# Facing a Phenylalanine Ringed by Positive Charge: A Nanobody against an Archaeal Acylphosphatase

The target is acylphosphatase from *Pyrobaculum aerophilum*, a small enzyme that hydrolyses acyl phosphates. The chosen site poses a mixed problem. A greasy phenylalanine stands on a loop, with arginine and lysine side chains around it, and a strand with exposed backbone runs along one side. A binder must cover the grease, answer the positive charge and line up with the strand, all with one surface. The structures and outcomes below come from computation, not from measurement; they are plausible but unverified.

Target sequence: MEMARAHVFIRGKVQGVFFRQSMKEVAMRNGVKGWVRNRSDGKTVEAVLEGPRDAVMKVLEWARIGPPGARVEDIEVQWEEYKGEFKDFKILPTV

Starting nanobody sequence: QVQLVESGGGLVQAGGSLRLSCAASGFISRIEDMGWYRQAPGKEREFVAAIRWSGGNTYYADSVKGRFTISRDNAKNTVYLQMNSLKPEDTAVYYCAVEALDSRNPEEIGFYWGQGTQVTVSS

Structure prediction before any mutation:
């Protein structure tokens, strides 16, 4: 089983539509750990996703659409070395 | 604990109006977003509307745009949903939702649901 880590920036009409909570639910369903947060620019959701590569890809596939009410305009994925550093999936405060 | 109390549901004829309210209380240091979902019998819960607490930006599902208006009262930690031109398809349990920092657990944004209020639109 190949493990993966993705640092993700999702841009568009993605704040104020419960994007972060929706991502947490999708991540948990797929056994993906990490975190998600809003950026203070008003238009970016940032996340770190860790888990089996196929599971991380499923969360990313969902993220290209997002929840109802969202309009995802761009998604940037930076693949990083897997660290196994997370025990759960959290929504962090806006930065 | 963060708690949500909804009110304002009921039975109304098609074309009518209702106003829902939801007050958030408990150990809240900061609300980030509040809004509404709904769930009709046999269907999945769906997004209706949300308001960004800072700045007041509003967001709506396509099915309610132009008919529903979300608003807030910052001083009371309360969100409102004005529902006009109601249709039988709007019949559902309406759930209030909030994303907020709990003052006793400031490391993480919490997501909280209300218990829901029934809206029934008769034809």

Residues are numbered sequentially along each chain shown, so nanobody numbers may differ from antibody numbering schemes.

In the starting model, the target's F18 was covered by the nanobody's Y37, F47, A50, A97, E99 and F111. Around that center, the nanobody's E32, D33 and E99 formed salt bridges with the target's R20, and E108 formed one with K24. At the strand, I109 paired with I91 backbone to backbone and lay against I91 and P93. In CDR2, Y59 covered K13, G16 and V17, while R52 hydrogen-bonded to Q15.

Each design below was compared with the baseline, the best design up to that point. A replacement was carried forward only if it was superior by the score.

## 1. E107R in CDR3

Residue 107 sits in CDR3, two positions before I109, and here E107R turned its charge from negative to positive. The design came out level with the baseline, which stayed as it was. The original glutamate only grazed the target's L92 and P93, and the arginine did the same. With so little contact on either side of the change, the charge at this position probably had little to act on.

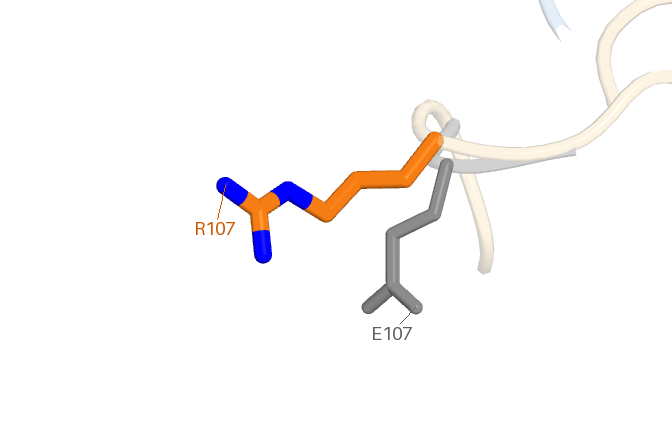
E107R, with the old side chain in gray and the new one in orange; target residues are blue in these close-ups, but none is near enough to be drawn here. The close-ups each come from a single predicted structure, whose polar contacts are dashed; the text counts only contacts that most of the models share.

## 2. P106L in CDR3

Next to it, P106L exchanged a rigid proline for a more flexible nonpolar side chain. By the score, the two designs were equivalent, and the baseline was kept. Proline had made only marginal contact with the target's P93, and leucine made no more. Both side chains are nonpolar, so the chemistry offered to P93 hardly changed.

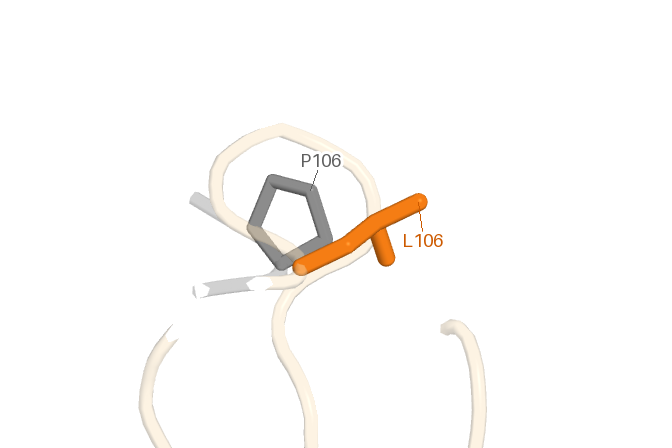
P106L in close-up, with no target residue near enough to be drawn.

## 3. F111Q in CDR3

F111, near the end of CDR3, lay against the target's F18 and Q21. F111Q put a polar amide in place of the aromatic ring. This design was inferior by the score and was not carried forward. Glutamine still reached both F18 and Q21, but the nanobody's F47 lost its contacts with F18, P68 and G69. Two contacts appeared elsewhere: a hydrogen bond from the backbone of Y60 to K13, and L101 against P93. A polar side chain is probably a poorer partner for F18 than an aromatic one, even when it occupies the same place.

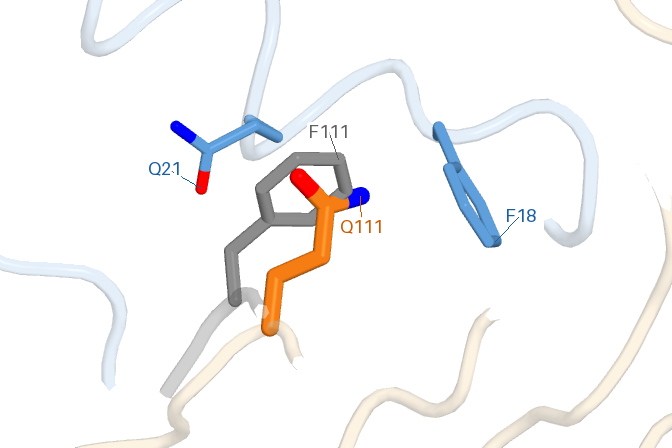
F111Q beside the target's F18 and Q21.

## 4. E107S in CDR3

E107S returned to position 107, this time with a small, uncharged side chain. The outcome was a tie, and the baseline did not change. Serine skimmed L92 and P93 as lightly as glutamate had. Removing the negative charge therefore cost nothing detectable, which suggests that this glutamate was not doing essential work in the model.

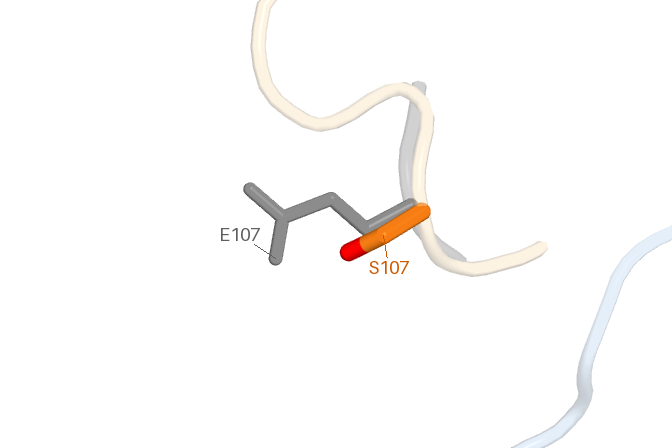
E107S in close-up, with no target residue near enough to be drawn.

## 5. G110T in CDR3

Position 110 lies between I109, which pairs with the target's strand, and F111, which covers F18. G110T gave it a side chain where there had been none. The design was superior by the score, so G110T entered the baseline. Neither glycine nor threonine held a lasting contact with the target, so the contacts do not account for the gain. Threonine is less flexible than glycine, and it may have helped to steady the loop between its two important neighbors.

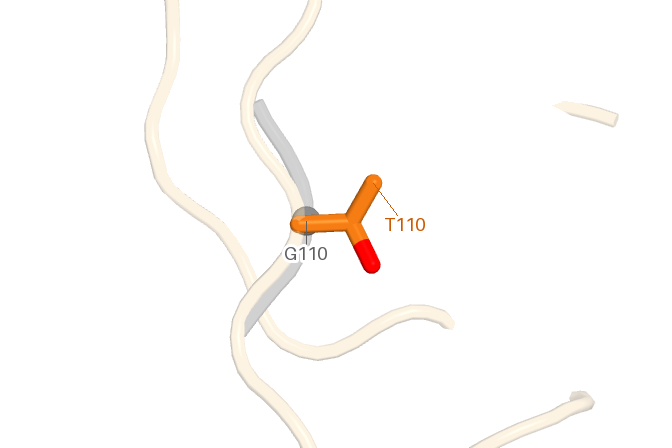
G110T in close-up, with no target residue near enough to be drawn.

## 6. L101A in CDR3

L101A, tested on the baseline that now held G110T, trimmed a nonpolar side chain in the first half of CDR3. It scored on a par with the baseline and was not adopted. Leucine had touched the target's P93 only lightly, and alanine lost even that; F47 also let go of P68. Since the score did not move, neither of these contacts appears to carry much of the predicted binding.

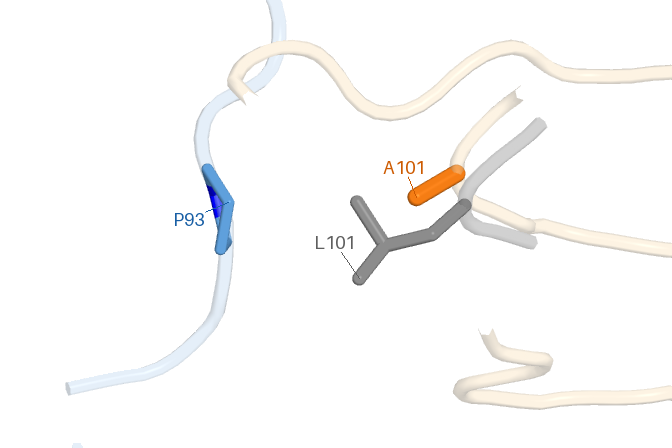
L101A beside the target's P93.

## 7. I109L in CDR3

I109 is the residue that pairs with the target's strand. I109L kept the side chain nonpolar and the same size, but moved its branch point. The design was inferior by the score, and isoleucine stayed. The backbone pairing with I91 survived, as did the contacts with I91 and P93. Leucine even added L92, and the nanobody's D62 gained a salt bridge with the target's R71. The contact list thus fails to explain the loss; a difference in side-chain shape is one possibility.

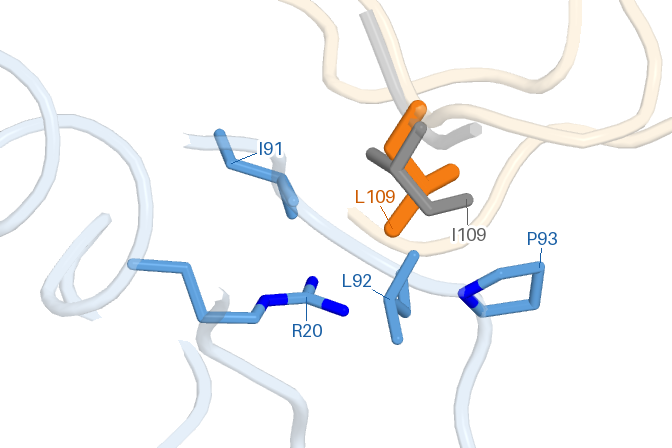
I109L beside the target's R20, I91, L92 and P93.

## 8. E32L in CDR1

E32, in CDR1, formed a salt bridge with the target's R20 and hydrogen-bonded to T94, including its backbone. E32L replaced that negative charge with a nonpolar side chain. Replacing it was predicted to weaken binding severely, and the baseline stood. The model no longer settled on a convincing way for the two proteins to dock, so no contacts can be assigned to the leucine. A nonpolar side chain cannot answer the charge of R20, which is the likeliest reason for so large a drop.

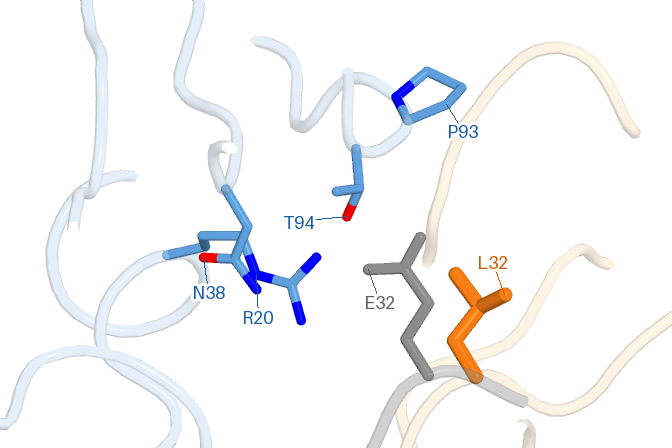
E32L beside the target's R20, N38, P93 and T94.

## 9. A97R in CDR3

At the start of CDR3, the small A97 rested against the target's F18. A97R placed a long, positively charged side chain there. The design was inferior by the score and was set aside. The new arginine came close to R20, which has the same charge, and the whole nanobody shifted on the target. E32 and D33 lost their salt bridges with R20, and E32 lost its hydrogen bond to T94. In the shifted position R52 lay against T94, E107 formed a salt bridge with K90, and F111 reached I91, but these gains did not make up the difference. Repulsion between the two arginines, along with the added bulk, probably drove the shift.

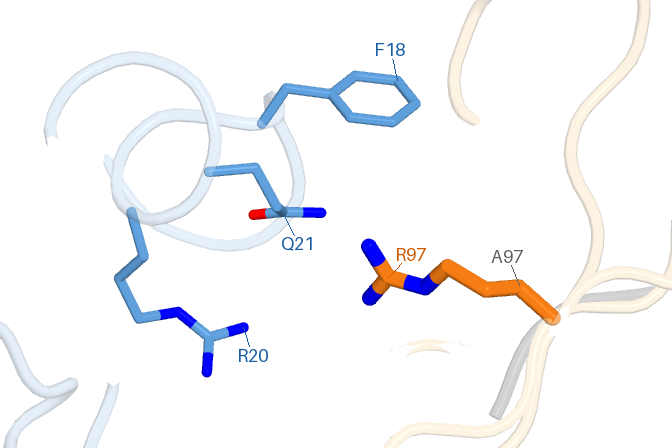
A97R beside the target's F18, R20 and Q21, with the old binder laid onto the new pose.

## 10. F111P in CDR3

F111P brought a smaller, rigid, nonaromatic ring to the position that covers F18. It too was inferior by the score, and phenylalanine was retained. Proline still lay against the target's Q21 but no longer against F18. The lost cover over F18 is a reasonable explanation, since that residue is the greasy center of the site.

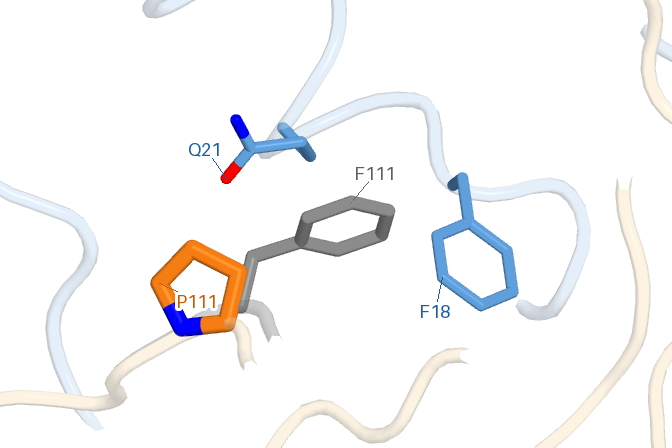
F111P beside the target's F18 and Q21.

## 11. E107Y in CDR3

With E107Y, position 107 received a large aromatic side chain. The score barely distinguished this design from the baseline, which was left alone. Despite its size, tyrosine made only the same fleeting contact with L92 and P93 as the glutamate before it. Bulk by itself evidently found no new surface to cover here.

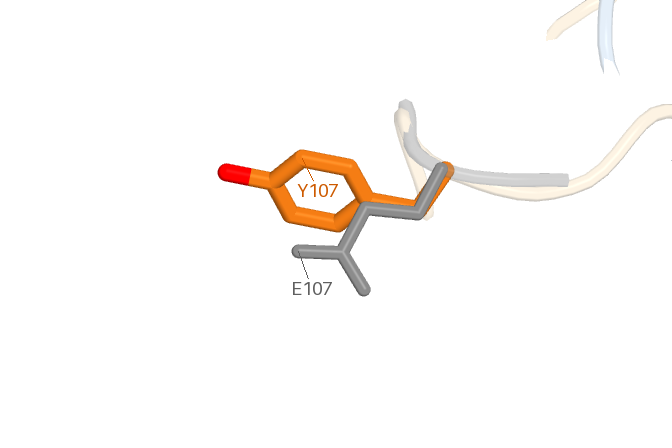
E107Y in close-up, with no target residue near enough to be drawn.

## 12. N57K in CDR2

N57 belongs to CDR2, two positions before Y59, and held no lasting contact with the target. N57K exchanged its neutral amide for a positive charge. This design was superior by the score, and N57K joined G110T in the baseline. Lysine made no lasting contact either, and the one recorded change was a loss, that of F47 against P68. The contacts give no reason for the improvement.

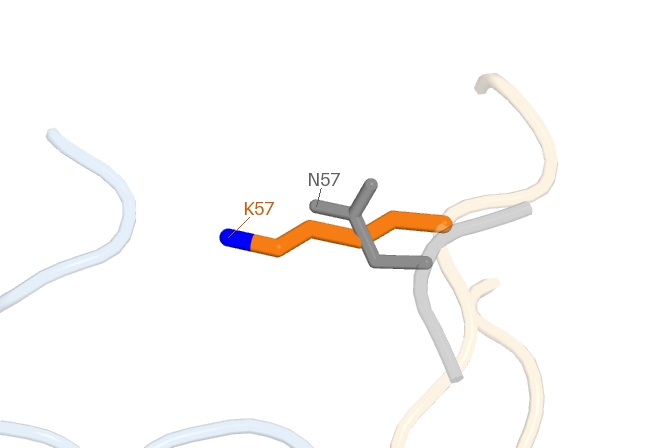
N57K in close-up, with no target residue near enough to be drawn.

## 13. F111Y in CDR3

F111Y was the gentlest replacement possible at this position: the aromatic ring remained and gained a hydroxyl group. Even so, the design was inferior by the score, and the baseline kept its phenylalanine. Tyrosine lay against F18 and Q21 just as phenylalanine had. The added polar group may be unwelcome in this greasy spot, though the contacts themselves show no difference.

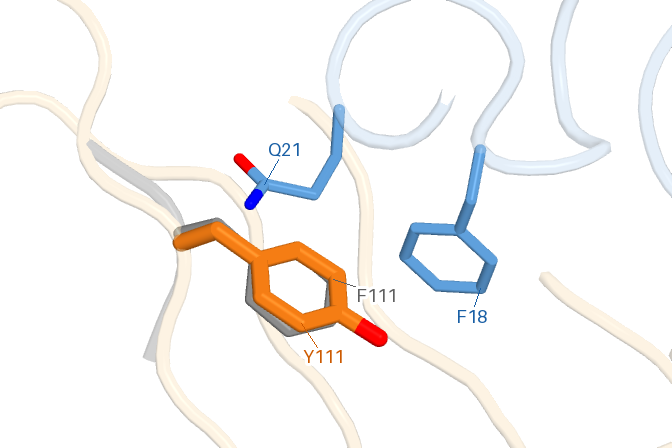
F111Y beside the target's F18 and Q21.

## 14. E107R in CDR3, on the newer baseline

E107R was then tried again, now in a nanobody that already carried G110T and N57K. This time it was superior by the score, and it became part of the baseline. Arginine grazed L92 and P93 exactly as glutamate had, so the contacts explain neither the gain nor the contrast with the earlier tie. The benefit may depend on the two replacements already present, but no design separated their effects.

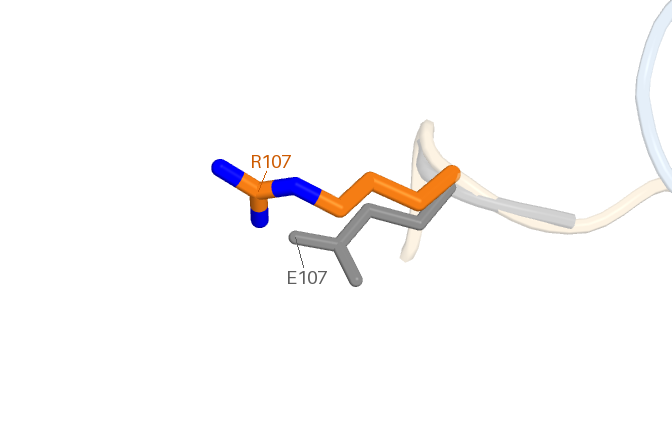
E107R on the newer baseline, with no target residue near enough to be drawn.

## 15. F111G in CDR3

F111G removed the side chain at position 111 altogether. The design was far inferior by the score, and the baseline, now with G110T, N57K and E107R, was unchanged. Glycine lost F18 and kept only a trace of contact with Q21. Elsewhere, the nanobody's K65 came close to the target's K13, a pairing of like charges. The missing nonpolar surface over F18 is the simplest explanation.

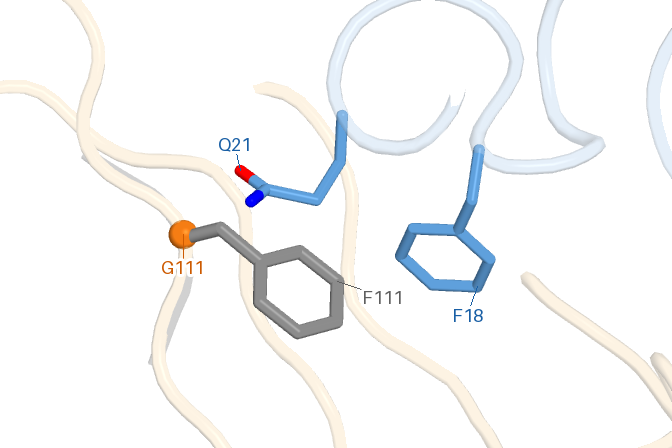
F111G beside the target's F18 and Q21.

## 16. F111L in CDR3

F111L kept position 111 nonpolar but gave up the aromatic ring. It was predicted to weaken binding by a wide margin, and it was dropped. Leucine still lay against both F18 and Q21, and L101 gained P93, while K65 again came close to K13. Contact with F18 was therefore not enough; the flat aromatic surface of phenylalanine seems to matter as well.

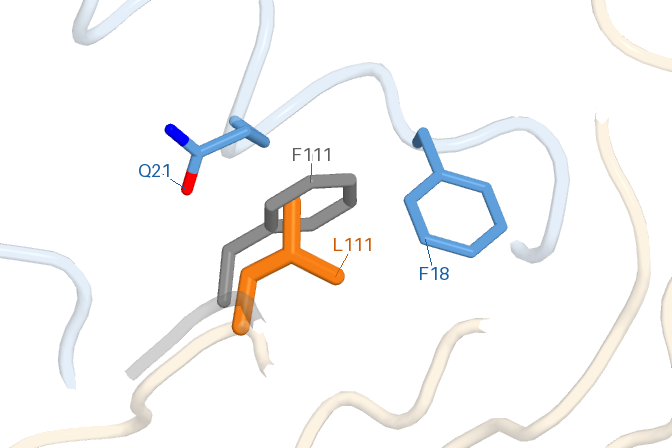
F111L beside the target's F18 and Q21.

## 17. E32V in CDR1

E32V again put a nonpolar side chain in place of the glutamate that met R20 and T94, this time a shorter one than leucine. The design fell far below the baseline, which kept E32. As with leucine, the model found no dependable way to dock the pair. Two nonpolar side chains of different size failed alike, which points to the missing negative charge rather than to a poor fit.

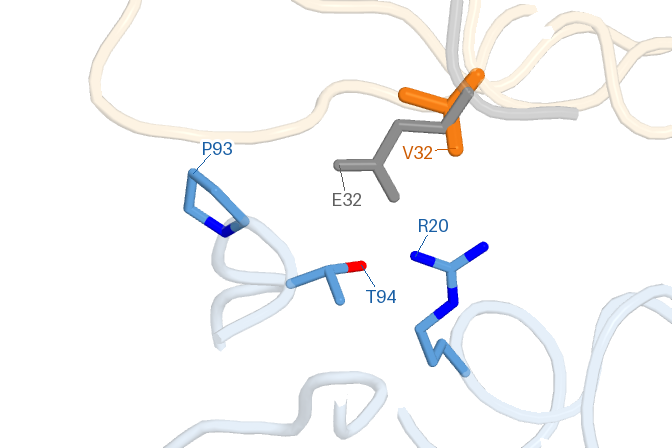
E32V beside the target's R20, P93 and T94.

## 18. M34G in CDR1

M34, also in CDR1, had no lasting contact with the target. M34G stripped away its side chain. The design was inferior by the score, and methionine stayed. Glycine itself just reached F18, but the surroundings changed: R45 lost its salt bridge with the target's E25, and F47 moved off V17 and F18 onto P68 and G69. Y59 gained a hydrogen bond to the backbone of Q15. The methionine may support its neighbors from behind, so that removing it disturbed residues that do meet the target.

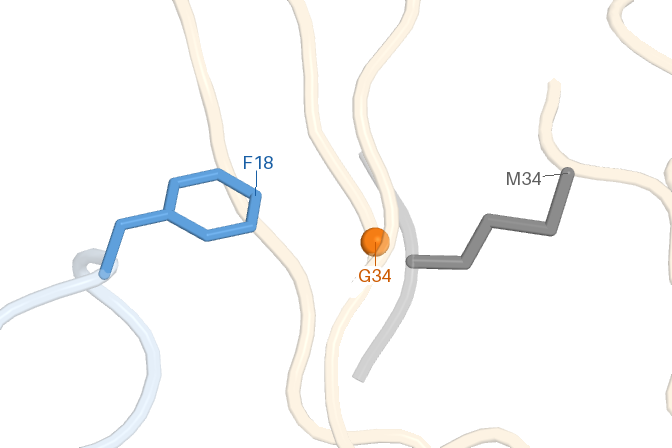
M34G beside the target's F18.

## The final design

The best design overall was the starting nanobody with G110T, N57K and E107R, and it was far superior to the start by the score.

Final nanobody sequence: QVQLVESGGGLVQAGGSLRLSCAASGFISRIEDMGWYRQAPGKEREFVAAIRWSGGKTYYADSVKGRFTISRDNAKNTVYLQMNSLKPEDTAVYYCAVEALDSRNPREITFYWGQGTQVTVSS

None of the three replaced residues holds a firm contact with the target. The rest of the modelled interface largely kept its original plan, with some adjustments: R45 now formed a salt bridge with E25, E32 also hydrogen-bonded to the backbone of T94, and F47 lay against G16, V17 and F18. Which replacement brought about which adjustment cannot be told from the final structure alone.

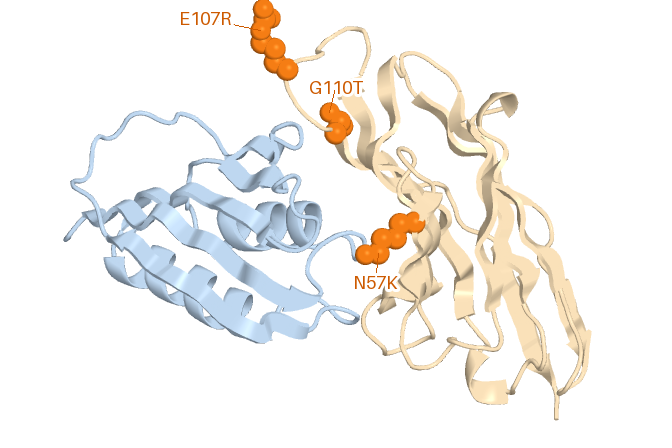
The whole final complex, with the target in pale blue, the binder in pale orange, and the side chains that differ from the start as orange spheres.

## What this target wants from a binder

The predictions favor a binder that covers F18 with nonpolar surface and meets R20 with negative charge. Position 111 is the clearest case for the first demand. It wants phenylalanine: glutamine, proline, tyrosine, glycine and leucine were all inferior, including those that still touched F18. A ring without an added polar group is the best reading of that pattern.

Position 32 makes the case for the second. It wants a negative charge facing R20, and both nonpolar replacements there were heavily penalized. D33 and E99 meet the same arginine, and E108 meets K24; they are best kept, although none was tested directly. Position 97 should stay small, and a positive charge there should be avoided, because it faces R20 and the one arginine tried displaced the nanobody.

Along the strand, position 109 favors isoleucine, whose backbone pairs with I91; even leucine was inferior. Position 34 favors methionine over glycine, probably in a supporting role.

The edge of the interface is more forgiving. Positions 101 and 106 each tolerated the one replacement tried. Position 107 accepted serine and tyrosine without gain, while arginine helped only once G110T and N57K were in place. Those two replacements also helped without touching the target, for reasons the contacts do not reveal. For this site, the predictions favor protecting the aromatic and acidic center first, and then looking for improvements in the residues around it.